# Mutating an antibody Fv against a NIPSNAP family protein

The target was a NIPSNAP family protein from *Devosia ginsengisoli*, possibly a single domain of it.

Target sequence: MFVEQRVYTLKPGATPAFLDYYEQNGRAVQIGHLGNPVGYYSTEIGPLNQMVMSWYYASLDERTRKRQQLASDPEWMAYLKHAREWVTTQHTTILKPAPFFTEHLQAYIHRGRKS

Starting Fv, with heavy (HC) and light (LC) chains each numbered sequentially: VH: QVQLQESGPGLVKPSETLSLTCTVSGGLIWYEDFHWGWIRQPPGKGLEWIGSIDYRETAYYNPSLKSRVTISVDTSKNQFSLKMNSMTAADTAVYYCARLQIILTYSGEILQSFSINYWGQGTLVTVSS VL: QSALTQPPSVSGAPGQRVAISCTGSSANIGAGVAVHWYQQLPRTAPKLLIYGNKNRPSGVPDRFSGSQSGTSASLVITGLQPEDEADYFCQSTEDGSNAVVFGTGTKVTVL

Predicted complex (target, then binder):
Amino acid sequence: MFVEQRVYTLKPGATPAFLDYYEQNGRAVQIGHLGNPVGYYSTEIGPLNQMVMSWYYASLDERTRKRQQLASDPEWMAYLKHAREWVTTQHTTILKPAPFFTEHLQAYIHRGRKS
Amino acid sequence: QVQLQESGPGLVKPSETLSLTCTVSGGLIWYEDFHWGWIRQPPGKGLEWIGSIDYRETAYYNPSLKSRVTISVDTSKNQFSLKMNSMTAADTAVYYCARLQIILTYSGEILQSFSINYWGQGTLVTVSS
Amino acid sequence: QSALTQPPSVSGAPGQRVAISCTGSSANIGAGVAVHWYQQLPRTAPKLLIYGNKNRPSGVPDRFSGSQSGTSASLVITGLQPEDEADYFCQSTEDGSNAVVFGTGTKVTVL
Repeated sequence: MFVEQRVYTLKPGATPAFLDYYEQNGRAVQIGHLGNPVGYYSTEIGPLNQMVMSWYYASLDERTRKRQQLASDPEWMAYLKHAREWVTTQHTTILKPAPFFTEHLQAYIHRGRKS
Repeated sequence: QVQLQESGPGLVKPSETLSLTCTVSGGLIWYEDFHWGWIRQPPGKGLEWIGSIDYRETAYYNPSLKSRVTISVDTSKNQFSLKMNSMTAADTAVYYCARLQIILTYSGEILQSFSINYWGQGTLVTVSS
Repeated sequence: QSALTQPPSVSGAPGQRVAISCTGSSANIGAGVAVHWYQQLPRTAPKLLIYGNKNRPSGVPDRFSGSQSGTSASLVITGLQPEDEADYFCQSTEDGSNAVVFGTGTKVTVL
């Protein structure tokens, strides 16, 4: 199992507007393809103007398939056309959950799938 | 659907610079999960990767061509480009632009590979006086 | 950069099974870096056939399958059909440098 952490650096002062835009235009379609994220955050102290998203995948093949499906969705492509005006850089990290956290993470993911 | 279309001259004189542009439609070139590449195929021969560019505009080049190749991106036009200096007859080929997807595997560590999931139609470039 | 090695040609009758080998090195396939396969019909651009060693994109028939072991990969076509007559290329990436490397190509002939 893996967690993909994506850190988006936004233009100064853009975080509230970007989060509103994402919620209205991108969140539902992204969740429809990737499932519920394991985290949504913005930076409060430290490197400012960042949104952090974390996504769970059972395997790297699953990540590839789901992200290909997302990238081909017309609604997501329409979202991205405006979203790039806010984002200056993006950084992606693939994380392996610590052994003592895997049971908790799996329980969280299964509960989210049973809505 | 994503479509890639090459444009540029079909004839280049020896020692001159080839300049090709790829126009991307049905997708955004800025999207971070993809790289954008150039591949060539001399008539009747195999495929050779020339280079690729990532979403941060960092380019990667075939070591045998690196000294004379430049790849760039213009996100405002949704285009990426190839410049290849000092063309010779050996550079006569069909030139393809391509979208590359990062494919990750795990074998004790995470390994990165690129698959080419969309190809342009290709454009023949002939190097001749 | 080193090419991945493929047989120059293979052939089979309609309905038969053919296999295409792709041999790399410890710097690519042997390191565990994924292999991809492309079909190229005459005078057309290549088309992605298999990615990530074994995955079929949408629209690719299940008679095409891929596998990887050691420093080699294999594409298998079962139930060979006349439209499968084409050139087939394997492709991987050099570990560490991100250099894309293609196989030498295999012509499949349907007898």

All structures and outcomes here were computed, not measured, and real binding may differ.

## Design 1

Phenylalanine went in place of HC Tyr55, which hydrogen-bonded to the backbone of target Gln90. (Residues without HC or LC belong to the target.) The outcome was a predicted gain in binding, making this the template, the best design so far. Phe55 only grazed Gln90, so the hydroxyl appeared dispensable, though the contacts did not explain the gain.

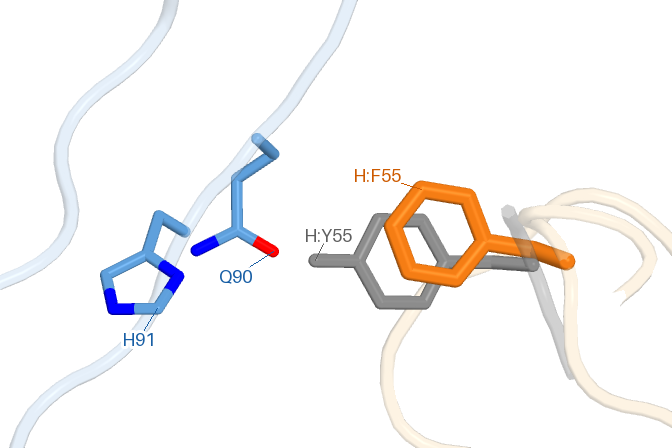
Phenylalanine in place of HC Tyr55 near Gln90 and His91, with the old side chain gray, the new one orange and target residues blue. Dashes in these pictures mark polar contacts in a single prediction; some don't hold up in repeat predictions, and the text doesn't count them.

## Design 2

Tyrosine returned in place of HC Phe55, which grazed Gln90, and glycine replaced HC Tyr106, which lay against Phe2 and hydrogen-bonded to Lys96. Here the mutations sharply lowered predicted binding, and the template stayed. No reliable pose emerged. Since the starting Fv had docked with Tyr55, losing the Tyr106 side chain was the likelier cause.

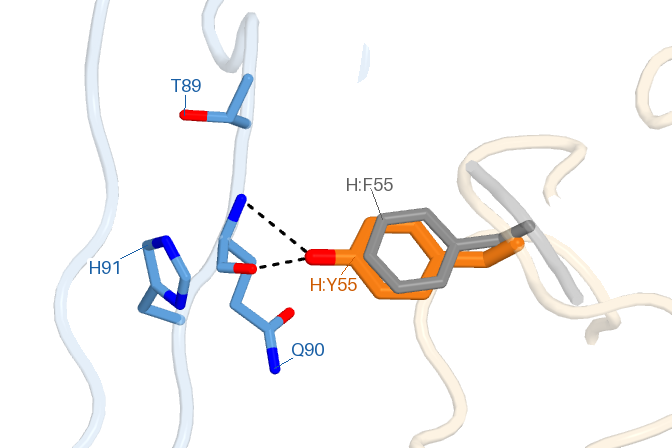
Tyrosine in place of HC Phe55, near Thr89, Gln90 and His91.

## Design 3

Aspartate took the place of LC Asn55, a hydrogen-bond partner of Asp61. Against the target, this form was predicted to perform worse than the template and was dropped. Its pose was uncertain, but two neighboring carboxylates would probably repel.

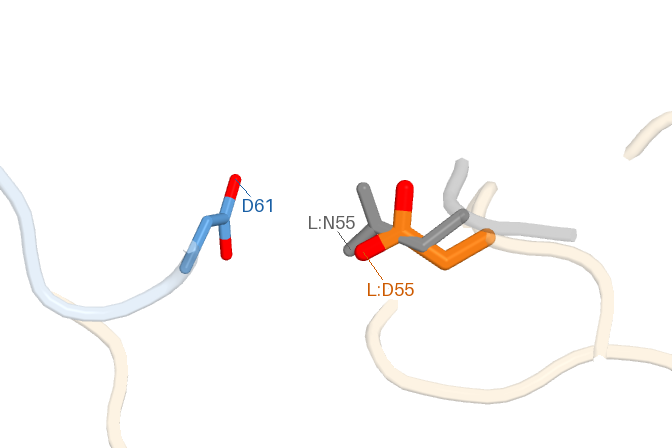
Aspartate in place of LC Asn55, near Asp61.

## Design 4

Methionine replaced HC Phe55 and valine replaced HC Ile103, residues that lightly touched Gln90 and Thr64, respectively. In silico, affinity declined steeply, so the template remained. The complex could not be modelled confidently, and such faint original contacts did not explain the drop.

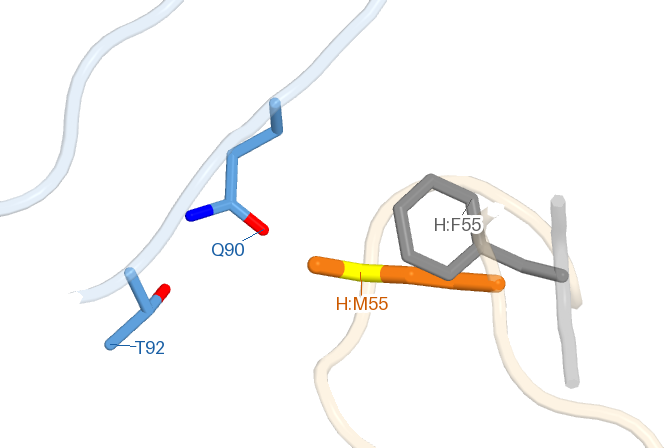
Methionine in place of HC Phe55, near Gln90 and Thr92.

## Design 5

Aspartate went in place of HC Tyr31, which hydrogen-bonded to Arg67 and rested on Leu80. Isoleucine replaced HC Leu104, which contacted Leu60 and Ile94. The outcome was no real change in predicted binding, and neither mutation was kept. Ile104 preserved the hydrophobic contacts, while Asp31 only brushed Ala71 and Leu80. New packing elsewhere, including HC Trp30 on Val87, may have compensated.

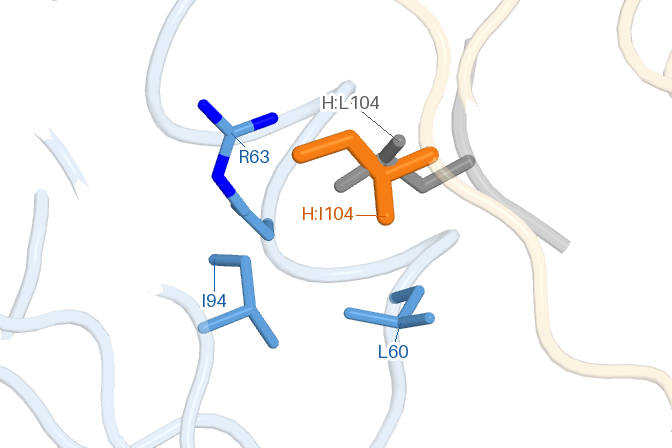
Isoleucine in place of HC Leu104, near Leu60, Arg63 and Ile94.

## Design 6

Glutamine replaced HC Arg56, which hydrogen-bonded to the Gln90 backbone, and aspartate replaced HC Asn117, which skimmed Gln68. The pair raised predicted binding and entered the template. Gln56 kept the hydrogen bond and added packing on Thr89, while Asp117 made no lasting contact. HC Trp30 met Val87, and the HC Thr75 backbone hydrogen-bonded to Arg84. Less positive charge may have suited this arginine-rich surface, but neither mutation could be credited alone.

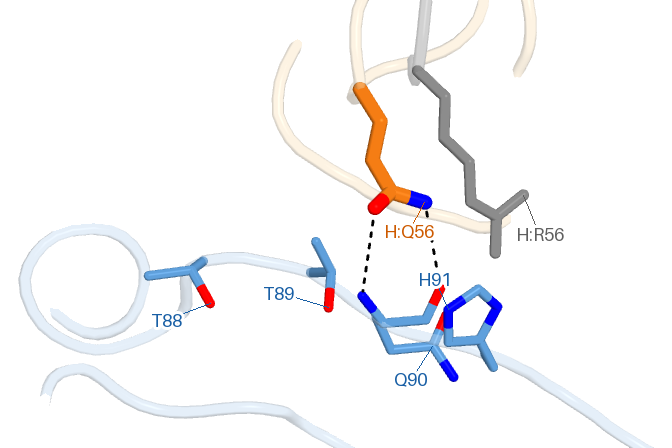
Glutamine in place of HC Arg56, beside Thr88, Thr89, Gln90 and His91.

## Design 7

Glutamate went in place of both HC Trp30, which lay on Arg84 and Val87, and HC Asp33, which formed salt bridges with Arg6 and Arg67. This form performed worse than the template in the model and was discarded. Glu30 paired with Arg84 but lost Val87. Glu33 bridged Arg6 and Arg63 but approached the like-charged Glu4. Repulsion and lost packing plausibly outweighed the new salt bridges.

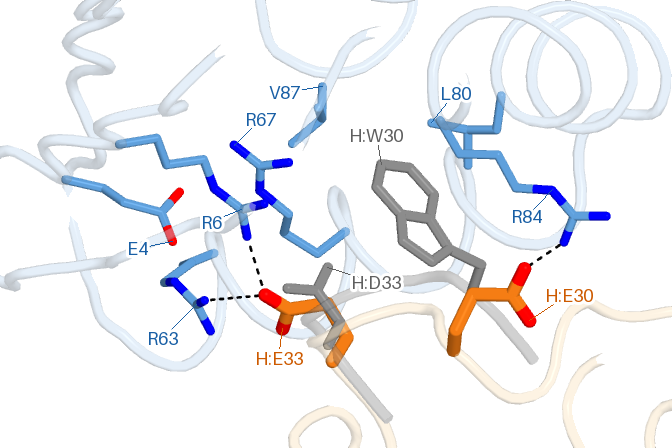
Glutamates in place of HC Trp30 and HC Asp33, with Glu4, Arg6, Arg63, Arg67, Arg84 and Val87.

## Design 8

Methionine replaced HC Ile110, which nestled against Phe2, Leu60 and Ile94. Lysine replaced framework residue LC Tyr51, which grazed Thr64 and Gln68. Computed affinity fell far below that of the template, which was retained. Without a dependable pose, the cause stayed open: methionine may have fitted poorly, or lysine may have disturbed support for the binding loops.

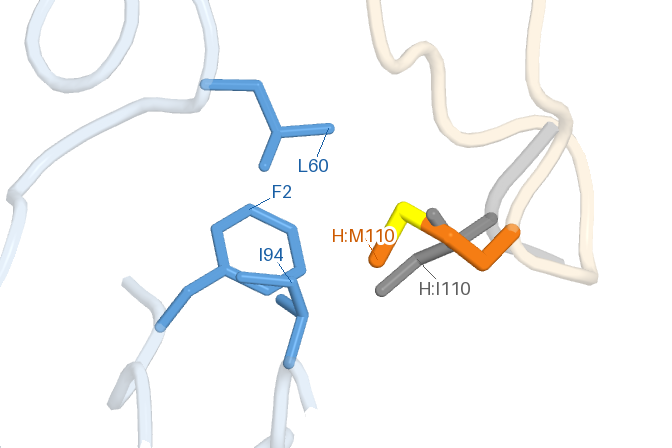
Methionine in place of HC Ile110, near Phe2, Leu60 and Ile94.

## Design 9

Asparagine took the place of HC Gln56, which touched Thr89 and hydrogen-bonded to the Gln90 backbone. The result was a predicted gain in binding and a new template. Asn56 kept both contacts, while HC Glu32 gained packing on Tyr8 and HC Tyr31 lost its bond to Arg67. The shorter amide perhaps made the same interactions with less flexibility to surrender.

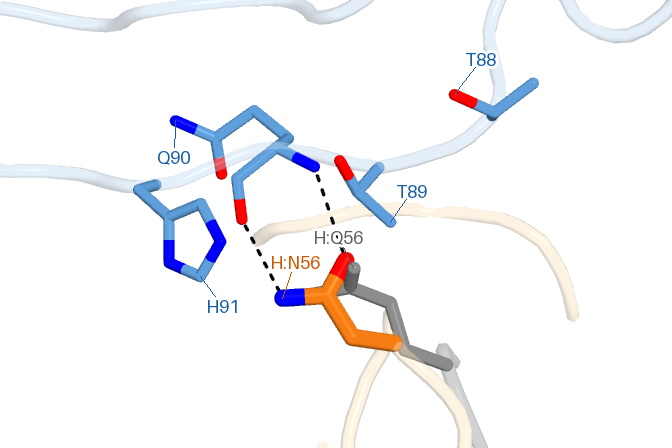
Asparagine in place of HC Gln56, beside Thr88, Thr89, Gln90 and His91.

## Design 10

Arginine replaced HC Asn56, the partner of Thr89 and Gln90, and lysine replaced HC Thr105, which just reached Leu60. These mutations lowered predicted binding and were set aside. Arg56 held the backbone bond but lost Thr89, and HC Glu32 lost packing on Arg6 and Tyr8. Lys105 paired with Asp61 while LC Lys54 let go of it, so the new salt bridge apparently just displaced an old one.

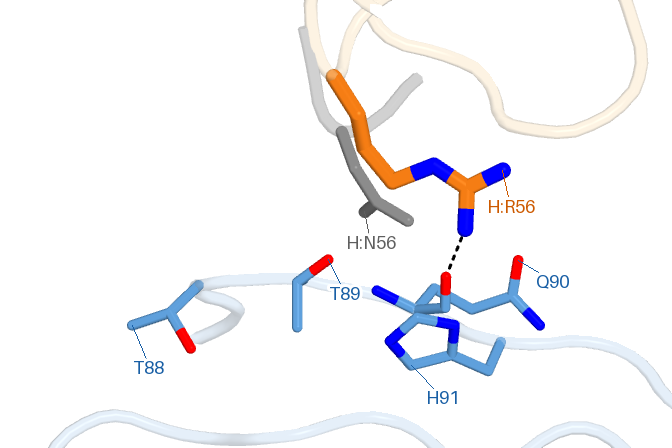
Arginine in place of HC Asn56, beside Thr88, Thr89, Gln90 and His91.

## Design 11

Aspartate went in place of HC Glu32, which formed a salt bridge with Arg6, hydrogen-bonded to Tyr8 and packed against both and Gln90. Valine replaced HC Ile110, the neighbor of Phe2, Leu60 and Ile94. This form was predicted to outperform the template and succeeded it. Asp32 retained both polar bonds and the Gln90 contact, and Val110 kept its hydrophobic partners. HC Tyr31 gained packing on Met77, and HC Asp33 on Arg67. Shorter side chains may have let the loops settle closer, though their separate effects were unknown.

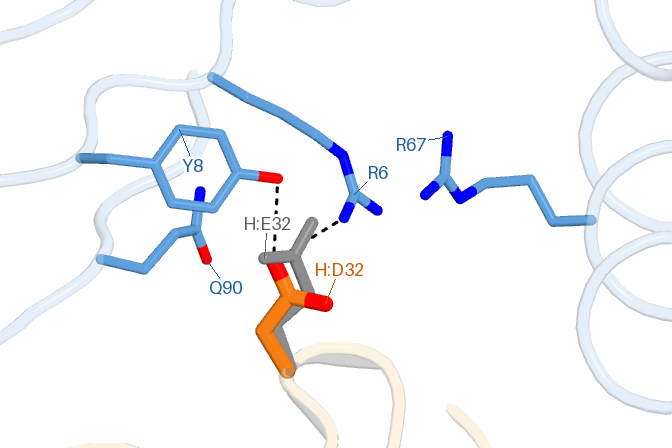
Aspartate in place of HC Glu32, among Arg6, Tyr8, Arg67 and Gln90.

## Design 12

Glutamate replaced HC Asn56, still in contact with Thr89 and the Gln90 backbone. In silico, affinity declined relative to the template, so asparagine stayed. Glu56 showed the same contacts, while HC Tyr31 shifted from Trp76 and Met77 toward Arg67. The local contacts offered no explanation, but the results at position 56 were consistent with a preference for a short, neutral side chain.

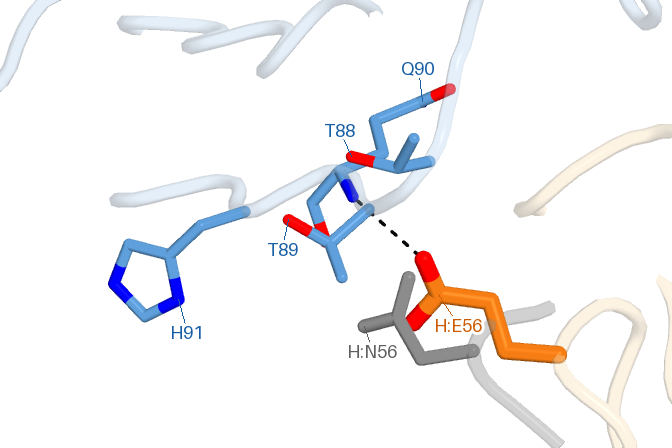
Glutamate in place of HC Asn56, beside Thr88, Thr89, Gln90 and His91.

## Design 13

Aspartate alone went in place of HC Tyr31, which now lay against Ala71, Trp76, Met77 and Leu80 and hydrogen-bonded to Trp76. Predicted binding showed no real change, and the template stood. Asp31 kept only Leu80, while HC Trp30 gained packing on Leu80 and HC Asp32 on Tyr8. As in design 5, neighbors seemed to cover for the missing ring.

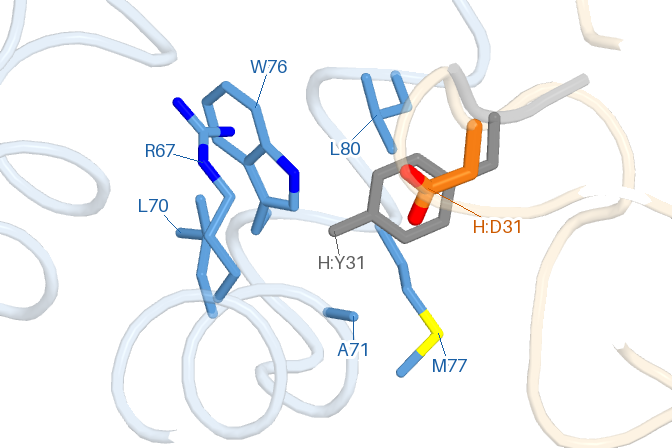
Aspartate in place of HC Tyr31, near Arg67, Ala71, Trp76, Met77 and Leu80.

## Design 14

Leucine replaced the same HC Tyr31, and phenylalanine replaced HC Val110, which sat against Phe2, Leu60 and Ile94. Here the mutations lowered predicted binding and were not kept. Leu31 only skimmed Ala71 and Leu80. Phe110 kept its partners, but HC Tyr106 lost Phe2, LC Tyr51 lost its bond to Gln68, and HC Asp33 neared Glu4. Since position 31 had tolerated aspartate, crowding by Phe110 was a plausible but unproven cause.

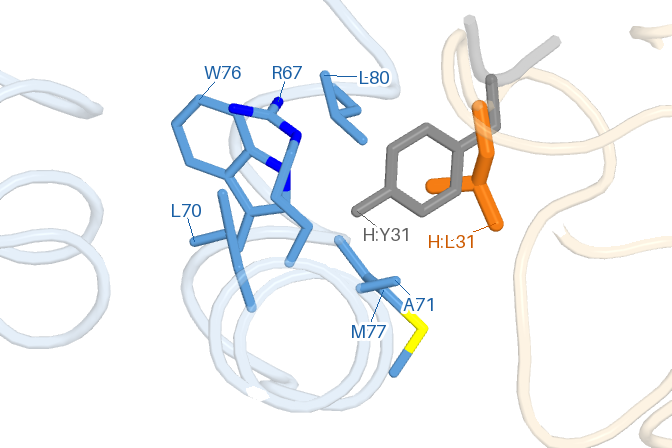
Leucine in place of HC Tyr31, near Arg67, Ala71, Trp76, Met77 and Leu80.

## What the predictions favored

Design 11 was the best overall, predicted to bind far better than the starting Fv. It carried five HC mutations: Asp32, Phe55, Asn56, Val110 and Asp117.

Final sequence: VH: QVQLQESGPGLVKPSETLSLTCTVSGGLIWYDDFHWGWIRQPPGKGLEWIGSIDFNETAYYNPSLKSRVTISVDTSKNQFSLKMNSMTAADTAVYYCARLQIILTYSGEVLQSFSIDYWGQGTLVTVSS VL: QSALTQPPSVSGAPGQRVAISCTGSSANIGAGVAVHWYQQLPRTAPKLLIYGNKNRPSGVPDRFSGSQSGTSASLVITGLQPEDEADYFCQSTEDGSNAVVFGTGTKVTVL

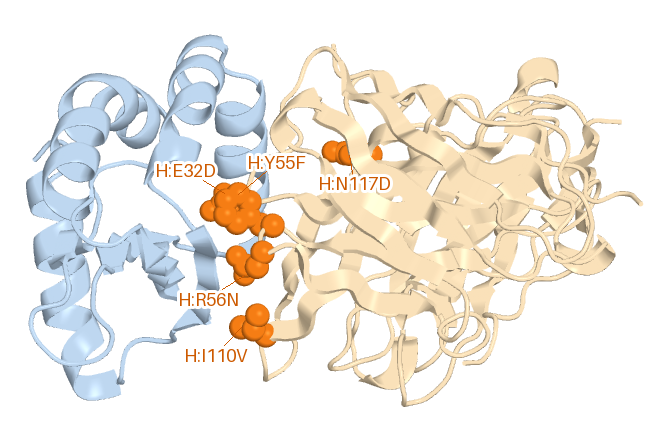
The final complex, with the target pale blue, the binder pale orange and side chains differing from the start as orange spheres.

The predictions favored short acidic side chains at HC 32 and 33, facing Arg6, Tyr8 and Arg67. Beside Thr89 and Gln90, they favored phenylalanine at HC 55 and a short neutral amide at HC 56. The hydrophobic patch of Phe2, Leu60 and Ile94 suited compact aliphatic residues at HC 104 and 110, with HC Tyr106 reaching Phe2 and Lys96. HC Leu28, Trp30 and Tyr31 covered the surface from Ala71 to Val87, although Tyr31 was replaceable by aspartate. HC Gln101 and LC Tyr51 hydrogen-bonded to Gln68, and LC Lys54 paired with Asp61.

The predictions argued against acidic groups near Asp61 or Glu4 and long charged residues at HC 56. More tentatively, since these came in paired mutations, they disfavored bulk at HC 110 and the loss of aromatic rings at HC 30, HC 106 or LC 51.